# Refining a minibinder against a PqqD family protein

The starting design is a helical minibinder of 93 residues that lays its third helix along its target, a bacterial PqqD family protein. All structures and outcomes here are computed predictions rather than laboratory measurements.

Target sequence: MATKEKINLLEVIPCRNEHIKAEQEGETIVLSFPRFKRSWMSRYLLPKGMSKDIHVRLEEHGTAVWNLIDGQRTVREIIEKLADHFQYEAGYESRVSTYLSQLQKDGFIKWIIIH

Starting binder: DEYEERKLKKLFQEIRKELRELAKQFVALYSIKDEEEEEKAEKEFFKAFKKLFKKVVKKFPGESKKKVLRVFKMEFSEAIEEAMEEKINKRFQ

The two are predicted to dock like this:
């Protein structure tokens, strides 16, 4: 095929955005990132003494997905490696791909497109 | 004063639904890619934020506006974390 005008989302490579910090806490991961996108929002909305970062705990499935996002695996490879985690439940593949798409939409990850 | 703060927290439970909706409106800003659309949504958010704060102040006519604002910002900041955590985990339902 000589042209690549349409992107197959299974073939993109997700990569974590650098401003998202992640720390394993027991069985799950806690993501930390700035509470407000803009510094002026922090000045107006952030109570004194409160952290500039919010902390969001991923549940079991989100943690499993996040741990496989390494900037090298395609979405297809991530889904394949999660088969045992989801016990081959029908439809798990679309749930994972949808979750990855939402993470990208919300700014937690970005797509790397490699030929 | 601990009694006054507890009274404020109890009243904030009365507006909890509105506070959660405001937090959801705020977290939706994270998914906006277009700069013009983002700026418009930010202005709408601040309009809603100020409107809810004015409603809360009217419920506490004898209290310091500065104290009410501090508690409001604290409750809102907690609501943001709850809304974001709910959003990021919802996809597996």
């Amino acid at each position: 095929m000589a042209t690549k005008e349409k992107i197959n989302l299974l073939e993109v490579i997700p990569c974590r955005n650098e401003h998202i910090k992640a720390e394993q806490e027991g069985e799950t991961i806690v993501l930390s990132f700035p509470r407000f996108k803009r510094s002026w929002m922090s000045r107006y909305l952030l109570p004194k003494g409160m952290s500039k970062d919010i902390h969001v705990r991923l549940e079991e499935h989100g943690t499993a997905v996040w741990n496989l996002i390494d900037g090298q695996r395609t979405v297809r490879e991530i889904i394949e490696k999660l088969a045992d985690h989801f016990q081959y439940e029908a439809g798990y593949e679309s749930r994972v791909s949808t979750y990855l798409s939402q993470l990208q939409k919300d700014g937690f990850i970005k797509w790397i497109i490699i030929h | 004063d601990e009694y006054e703060e507890r009274k404020l927290k109890k009243l904030f439970q009365e507006i909890r639904k509105e506070l959660r909706e405001l937090a959801k409106q705020f977290v939706a800003l994270y998914s906006i890619k277009d700069e013009e659309e983002e700026e418009k949504a930010e202005k709408e958010f601040f309009k809603a934020f100020k409107k809810l704060f004015k409603k809360v102040v009217k419920k506490f006519p004898g209290e310091s506006k500065k104290k009410v604002l501090r508690v409001f910002k604290m409750e809102f900041s907690e609501a943001i974390e709850e809304a974001m955590e709910e959003k990021i985990n919802k996809r597996f339902q």

On helix 3, binder M84, I88 and F92 cover a largely hydrophobic surface that includes target I54, V56, L58, Y99 and F108, while binder N89 hydrogen-bonds to the backbone of target R57 and E59. Phenylalanines from the binder's first two helices meet target F36, W40, M41 and L45. Binder E38, E42 and E81 form salt bridges with a basic loop carrying target R35, K37 and R38. This design is the current lead as the swaps, all in the binder, begin.

1. F45V/S77Y leaves predicted affinity about the same. The shortened side chain at binder position 45 no longer reaches target L45. Binder Y77 gives up a backbone hydrogen bond to target R35, but spreads onto target F36 and P47 and bonds to the backbone of target L45. Gains and losses may cancel, and the starting design stays.

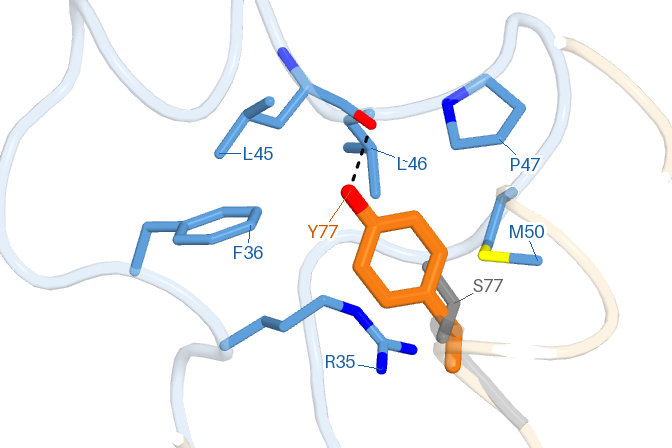
S77Y among target R35, F36, L45, P47 and M50, with the old side chain gray, the new one orange and target residues blue. These views use one predicted model apiece and draw its polar contacts as dashes; the text counts only contacts that most of the models share.

2. E42D/E81Y is predicted to destabilize the complex greatly. Binder D42 preserves the salt bridge to target R38, whereas Y81 exchanges the salt bridge to target R35 for contact with target H55 and V56. The lost charge pair is a plausible cause, though neither swap is tested alone. Both are dropped.

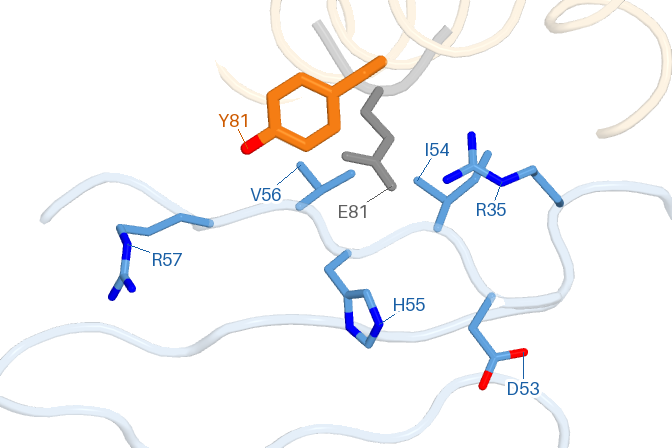
E81Y with target R35, I54, H55 and V56.

3. With E81H/N89S, predicted affinity falls, and the pair is discarded. Binder H81 bonds to the backbone of target H55 but forfeits the salt bridge to target R35. Binder S89 holds the backbone of target R57 and loses target L58 and E59, probably because serine lacks the reach of the asparagine amide.

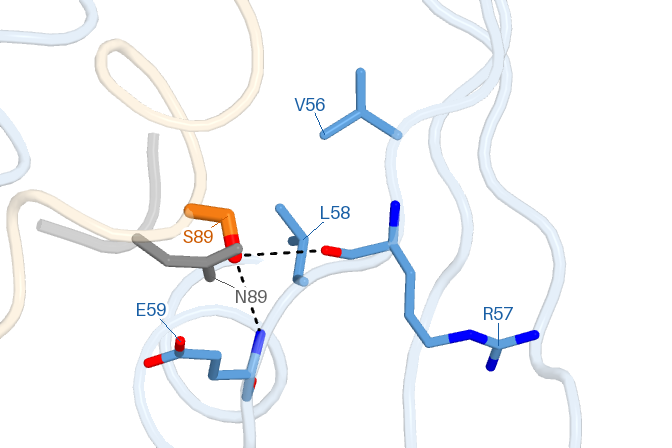
N89S beside target R57, L58 and E59.

4. K87E/F92L makes the design less likely to bind, by the model. Reversing the charge at binder position 87 removes its salt bridge to target D106. Binder L92 still meets target H61, R95 and Y99, but misses target F86, which the larger ring reached. Either loss could matter, and the current lead stands.

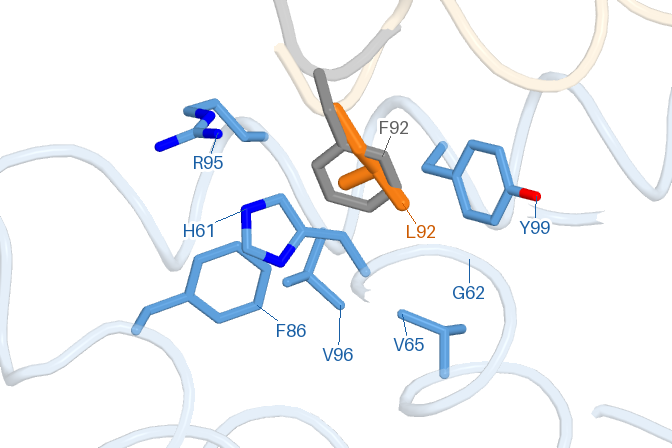
F92L among target H61, F86, R95 and Y99.

5. Y30L/E42P is predicted to diminish binding and is set aside. Binder Y30 bonded to the backbone of target R35; leucine instead rests against target K37 and bonds to it through its own backbone. Binder P42 loses the salt bridge to target R38 and the contact with target M41. Proline may also disturb helix 2.

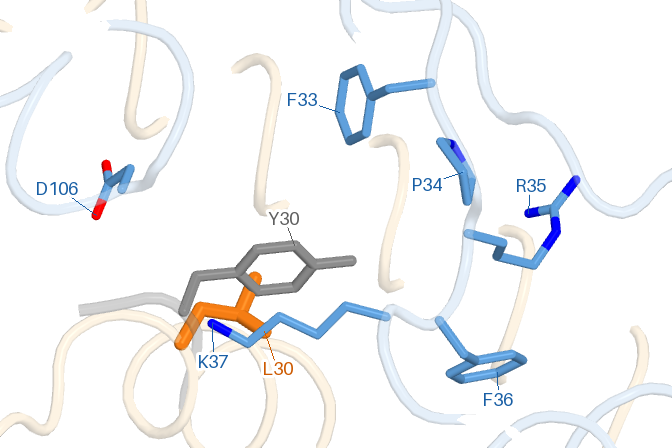
Y30L near target R35, F36 and K37.

6. Predicted affinity falls with K73Y/R91K, so neither swap is kept. Binder Y73 lies broadly across target F36 and L45 to P47 and bonds to target R35, but the lysine's bond to the backbone of target Y44 disappears. Binder K91 loses the arginine's hydrogen bond to target Q102. Wider contact apparently does not compensate for the polar interactions given up.

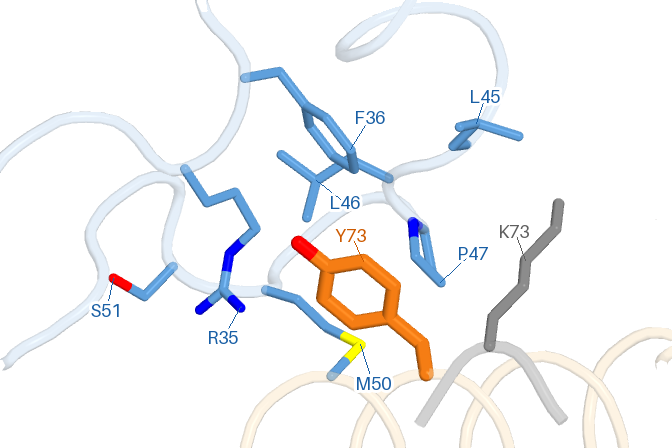
K73Y with target R35, F36, L45, L46, P47 and M50.

7. S31D/E42Q is predicted to destabilize the complex. Binder D31 places a negative charge near target D106, while neutral Q42 cannot maintain the salt bridge to target R38 and only grazes target W40 and M41. Added repulsion and lost attraction may both contribute. The starting design remains the current lead.

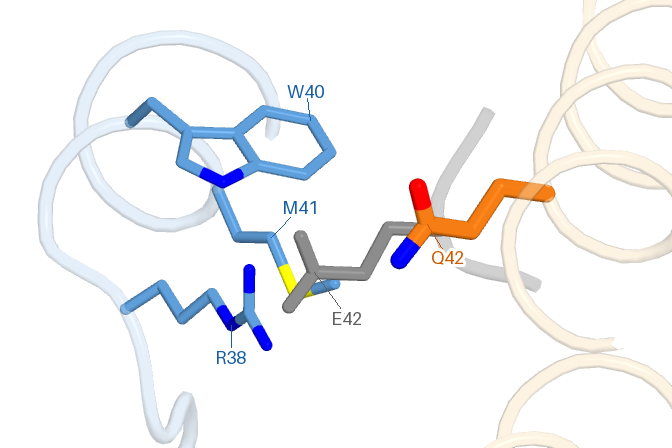
E42Q beside target R38, W40 and M41.

8. L29V/Y30Q is predicted to boost binding and becomes the current lead. The hydrogen bond from binder position 30 moves from the backbone of target R35 to that of target K37. Binder L29 only brushed target K37, and valine makes no lasting contact. A flexible amide may suit this loop better than tyrosine, but the contacts do not clearly explain the gain, and the swaps cannot be separated.

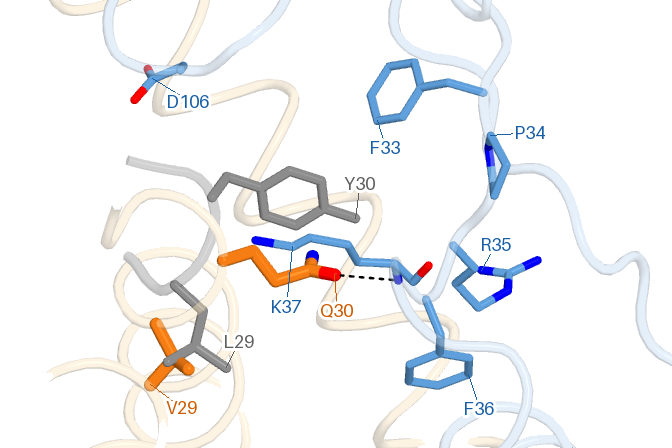
Y30Q and L29V near target R35, F36, K37 and D106.

9. K33W/N89L makes the new lead far less likely to bind, by the model, and is rejected. Binder W33 settles against target G107. Binder L89 still touches target E59, but its hydrocarbon side chain cannot bond to the backbone of target R57 and E59. Leaving those polar groups without their partner is probably costly.

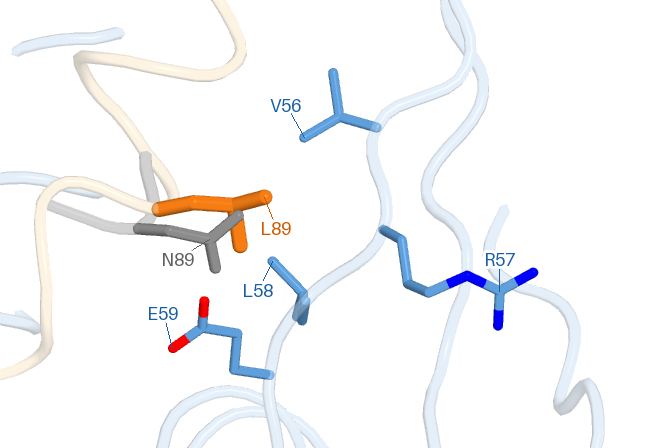
N89L beside target V56, R57, L58 and E59.

10. F26I/M84L lowers predicted affinity. Binder I26 retains contact with target F36 and M41. Binder M84 reached target F33, I54, V56 and F108, whereas leucine keeps only target F33. This suggests that the patch prefers a long, flexible side chain to a branched one of similar size. The current lead is unchanged.

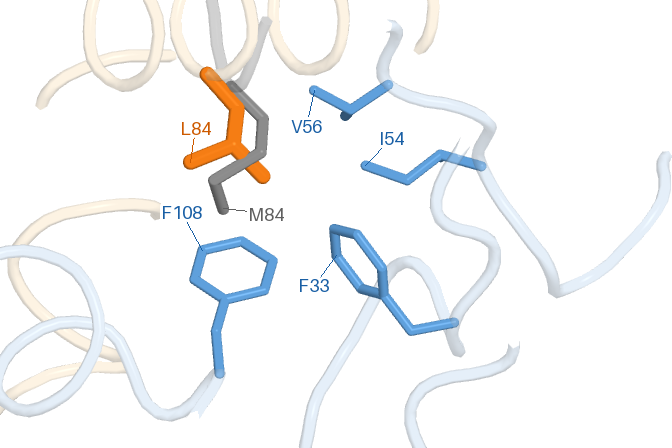
M84L among target F33, I54, V56 and F108.

11. With E78Q/N89D, predicted affinity falls steeply, and the pair is dropped. Binder Q78 lets go of target M50. Aspartate at binder position 89 has nearly the shape of asparagine, yet the bonds to the backbone of target R57 and E59 vanish. Its carboxylate cannot donate a hydrogen bond and sits close to the like charge of target E59, which may explain the size of the penalty.

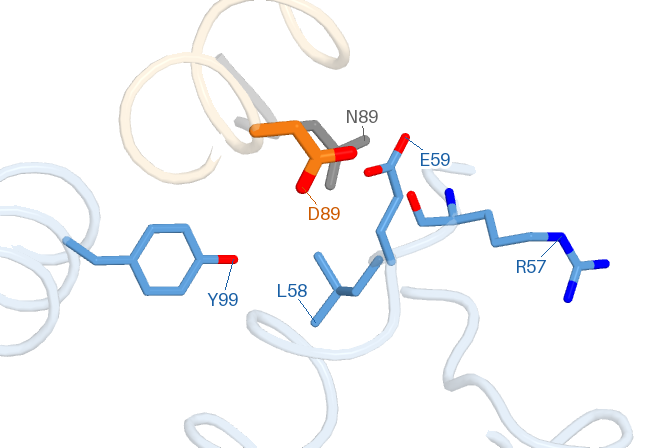
N89D with target R57, L58, E59 and Y99.

12. F26Y/F49M leaves the design about as likely to bind, by the model. Binder Y26 meets target F36 and M41 just as phenylalanine did, and binder M49 stays against target L45. These positions seem to tolerate other bulky side chains. The swaps are not carried forward.

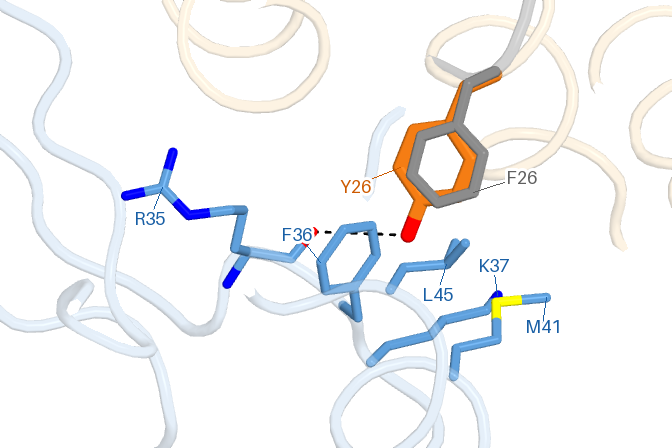
F26Y near target F36, M41 and L45.

13. E38K/I88V is predicted to diminish binding. Binder E38 paired with target K37 and R38; lysine instead puts a like charge beside target R38, although binder E35 picks up a salt bridge there. The smaller binder V88 keeps target L58 and F108 and gains a backbone bond to target Y99, but loses target L103. Repulsion and looser packing are both plausible causes, and the current lead stays.

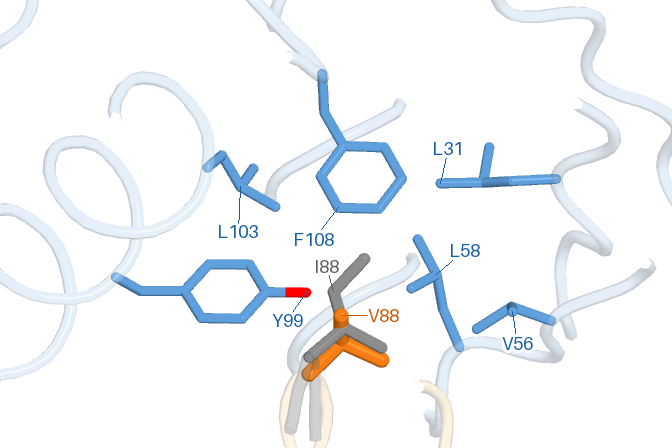
I88V among target L58, Y99, L103 and F108.

14. With S77N/I80Y, predicted affinity rises, and both swaps join the current lead. Binder N77 trades a backbone bond to target R35 for a side-chain bond to the backbone of target L45. Where binder I80 touched only target F36, tyrosine also covers target R35 and I54 and bonds to the backbone of target R35. Together, the swaps appear to hold this loop region from two sides, though neither can take the credit alone.

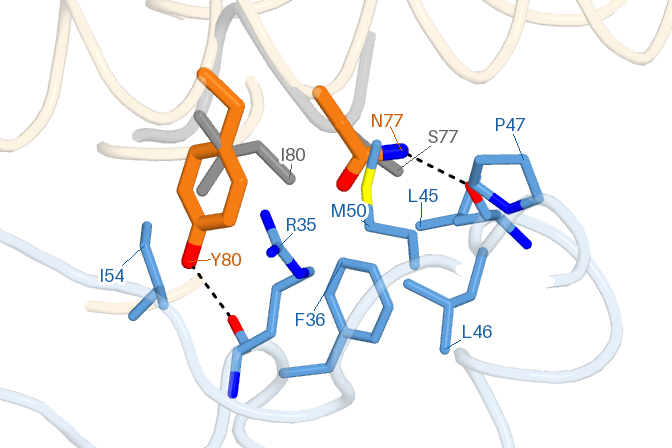
S77N and I80Y with target R35, F36, L45, M50 and I54.

15. I32Y/N89R is predicted to destabilize the complex severely and is discarded. Binder position 32 bonds to target K37 through its backbone, with either side chain. Binder R89 hardly reaches target E59 and loses the asparagine's hydrogen bonds, while binder E85 also releases target R57. Arginine is probably too long for this site, even with an acidic neighbour available.

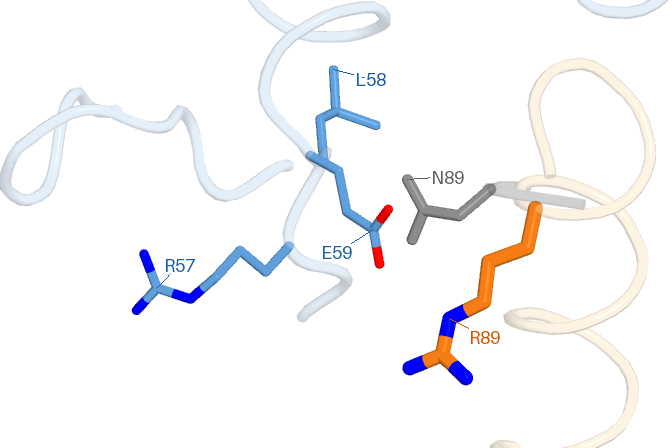
N89R beside target R57, L58 and E59.

16. S31T/R70Y has little effect on predicted affinity. Binder T31 firms up a glancing contact with target D106, and binder Y70 does the same with target P47. Closer packing at these spots seems to add little, and the current lead is retained.

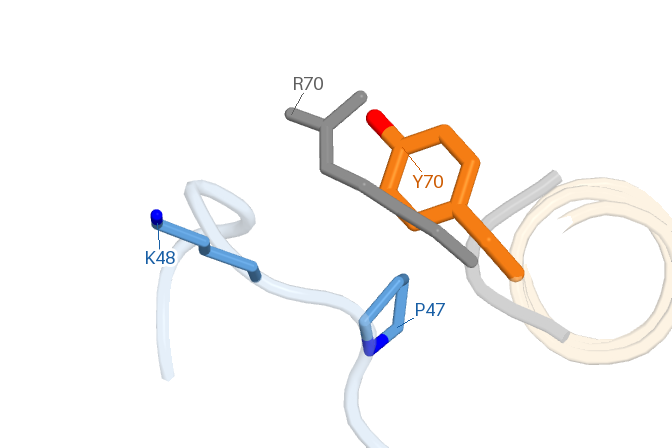
R70Y near target P47 and K48.

The best design comes from round 14 and carries L29V/Y30Q/S77N/I80Y. Its interface is modelled with confidence, and it is predicted to be far more likely to bind than the starting design.

Final binder: DEYEERKLKKLFQEIRKELRELAKQFVAVQSIKDEEEEEKAEKEFFKAFKKLFKKVVKKFPGESKKKVLRVFKMEFNEAYEEAMEEKINKRFQ

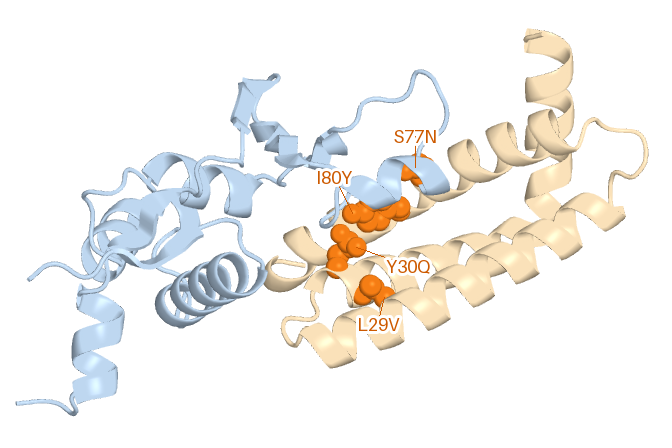
The whole final complex, with the target pale blue, the binder pale orange and side chains that differ from the start as orange spheres.

For this target, the predictions most consistently favor asparagine at binder position 89, where a neutral amide bonds to the backbone of target R57 and E59. Serine keeps part of that bonding and accompanies a fall in predicted affinity; leucine, aspartate and arginine lose it and accompany large falls. Because swaps always come in pairs, every such preference is an inference. Along the same helix, the predictions favor hydrophobic side chains large enough to cover the target surface, as binder M84, I88 and F92 do.

Around target R35 to L45, the predictions favor side chains that hydrogen-bond to the target backbone: binder Q30, introduced with V29, and binder N77 and Y80. Binder positions 26 and 49 supply bulky packing with some latitude. The favored charges complement the target, with acids at binder positions 38, 42 and 81 facing its basic loop and binder K87 facing target D106, while binder K73 and R91 add hydrogen bonds. The predictions argue against removing or reversing the paired charges, placing acids beside target E59 or D106, putting proline at binder position 42, or shortening the hydrophobic side chains that anchor helix 3.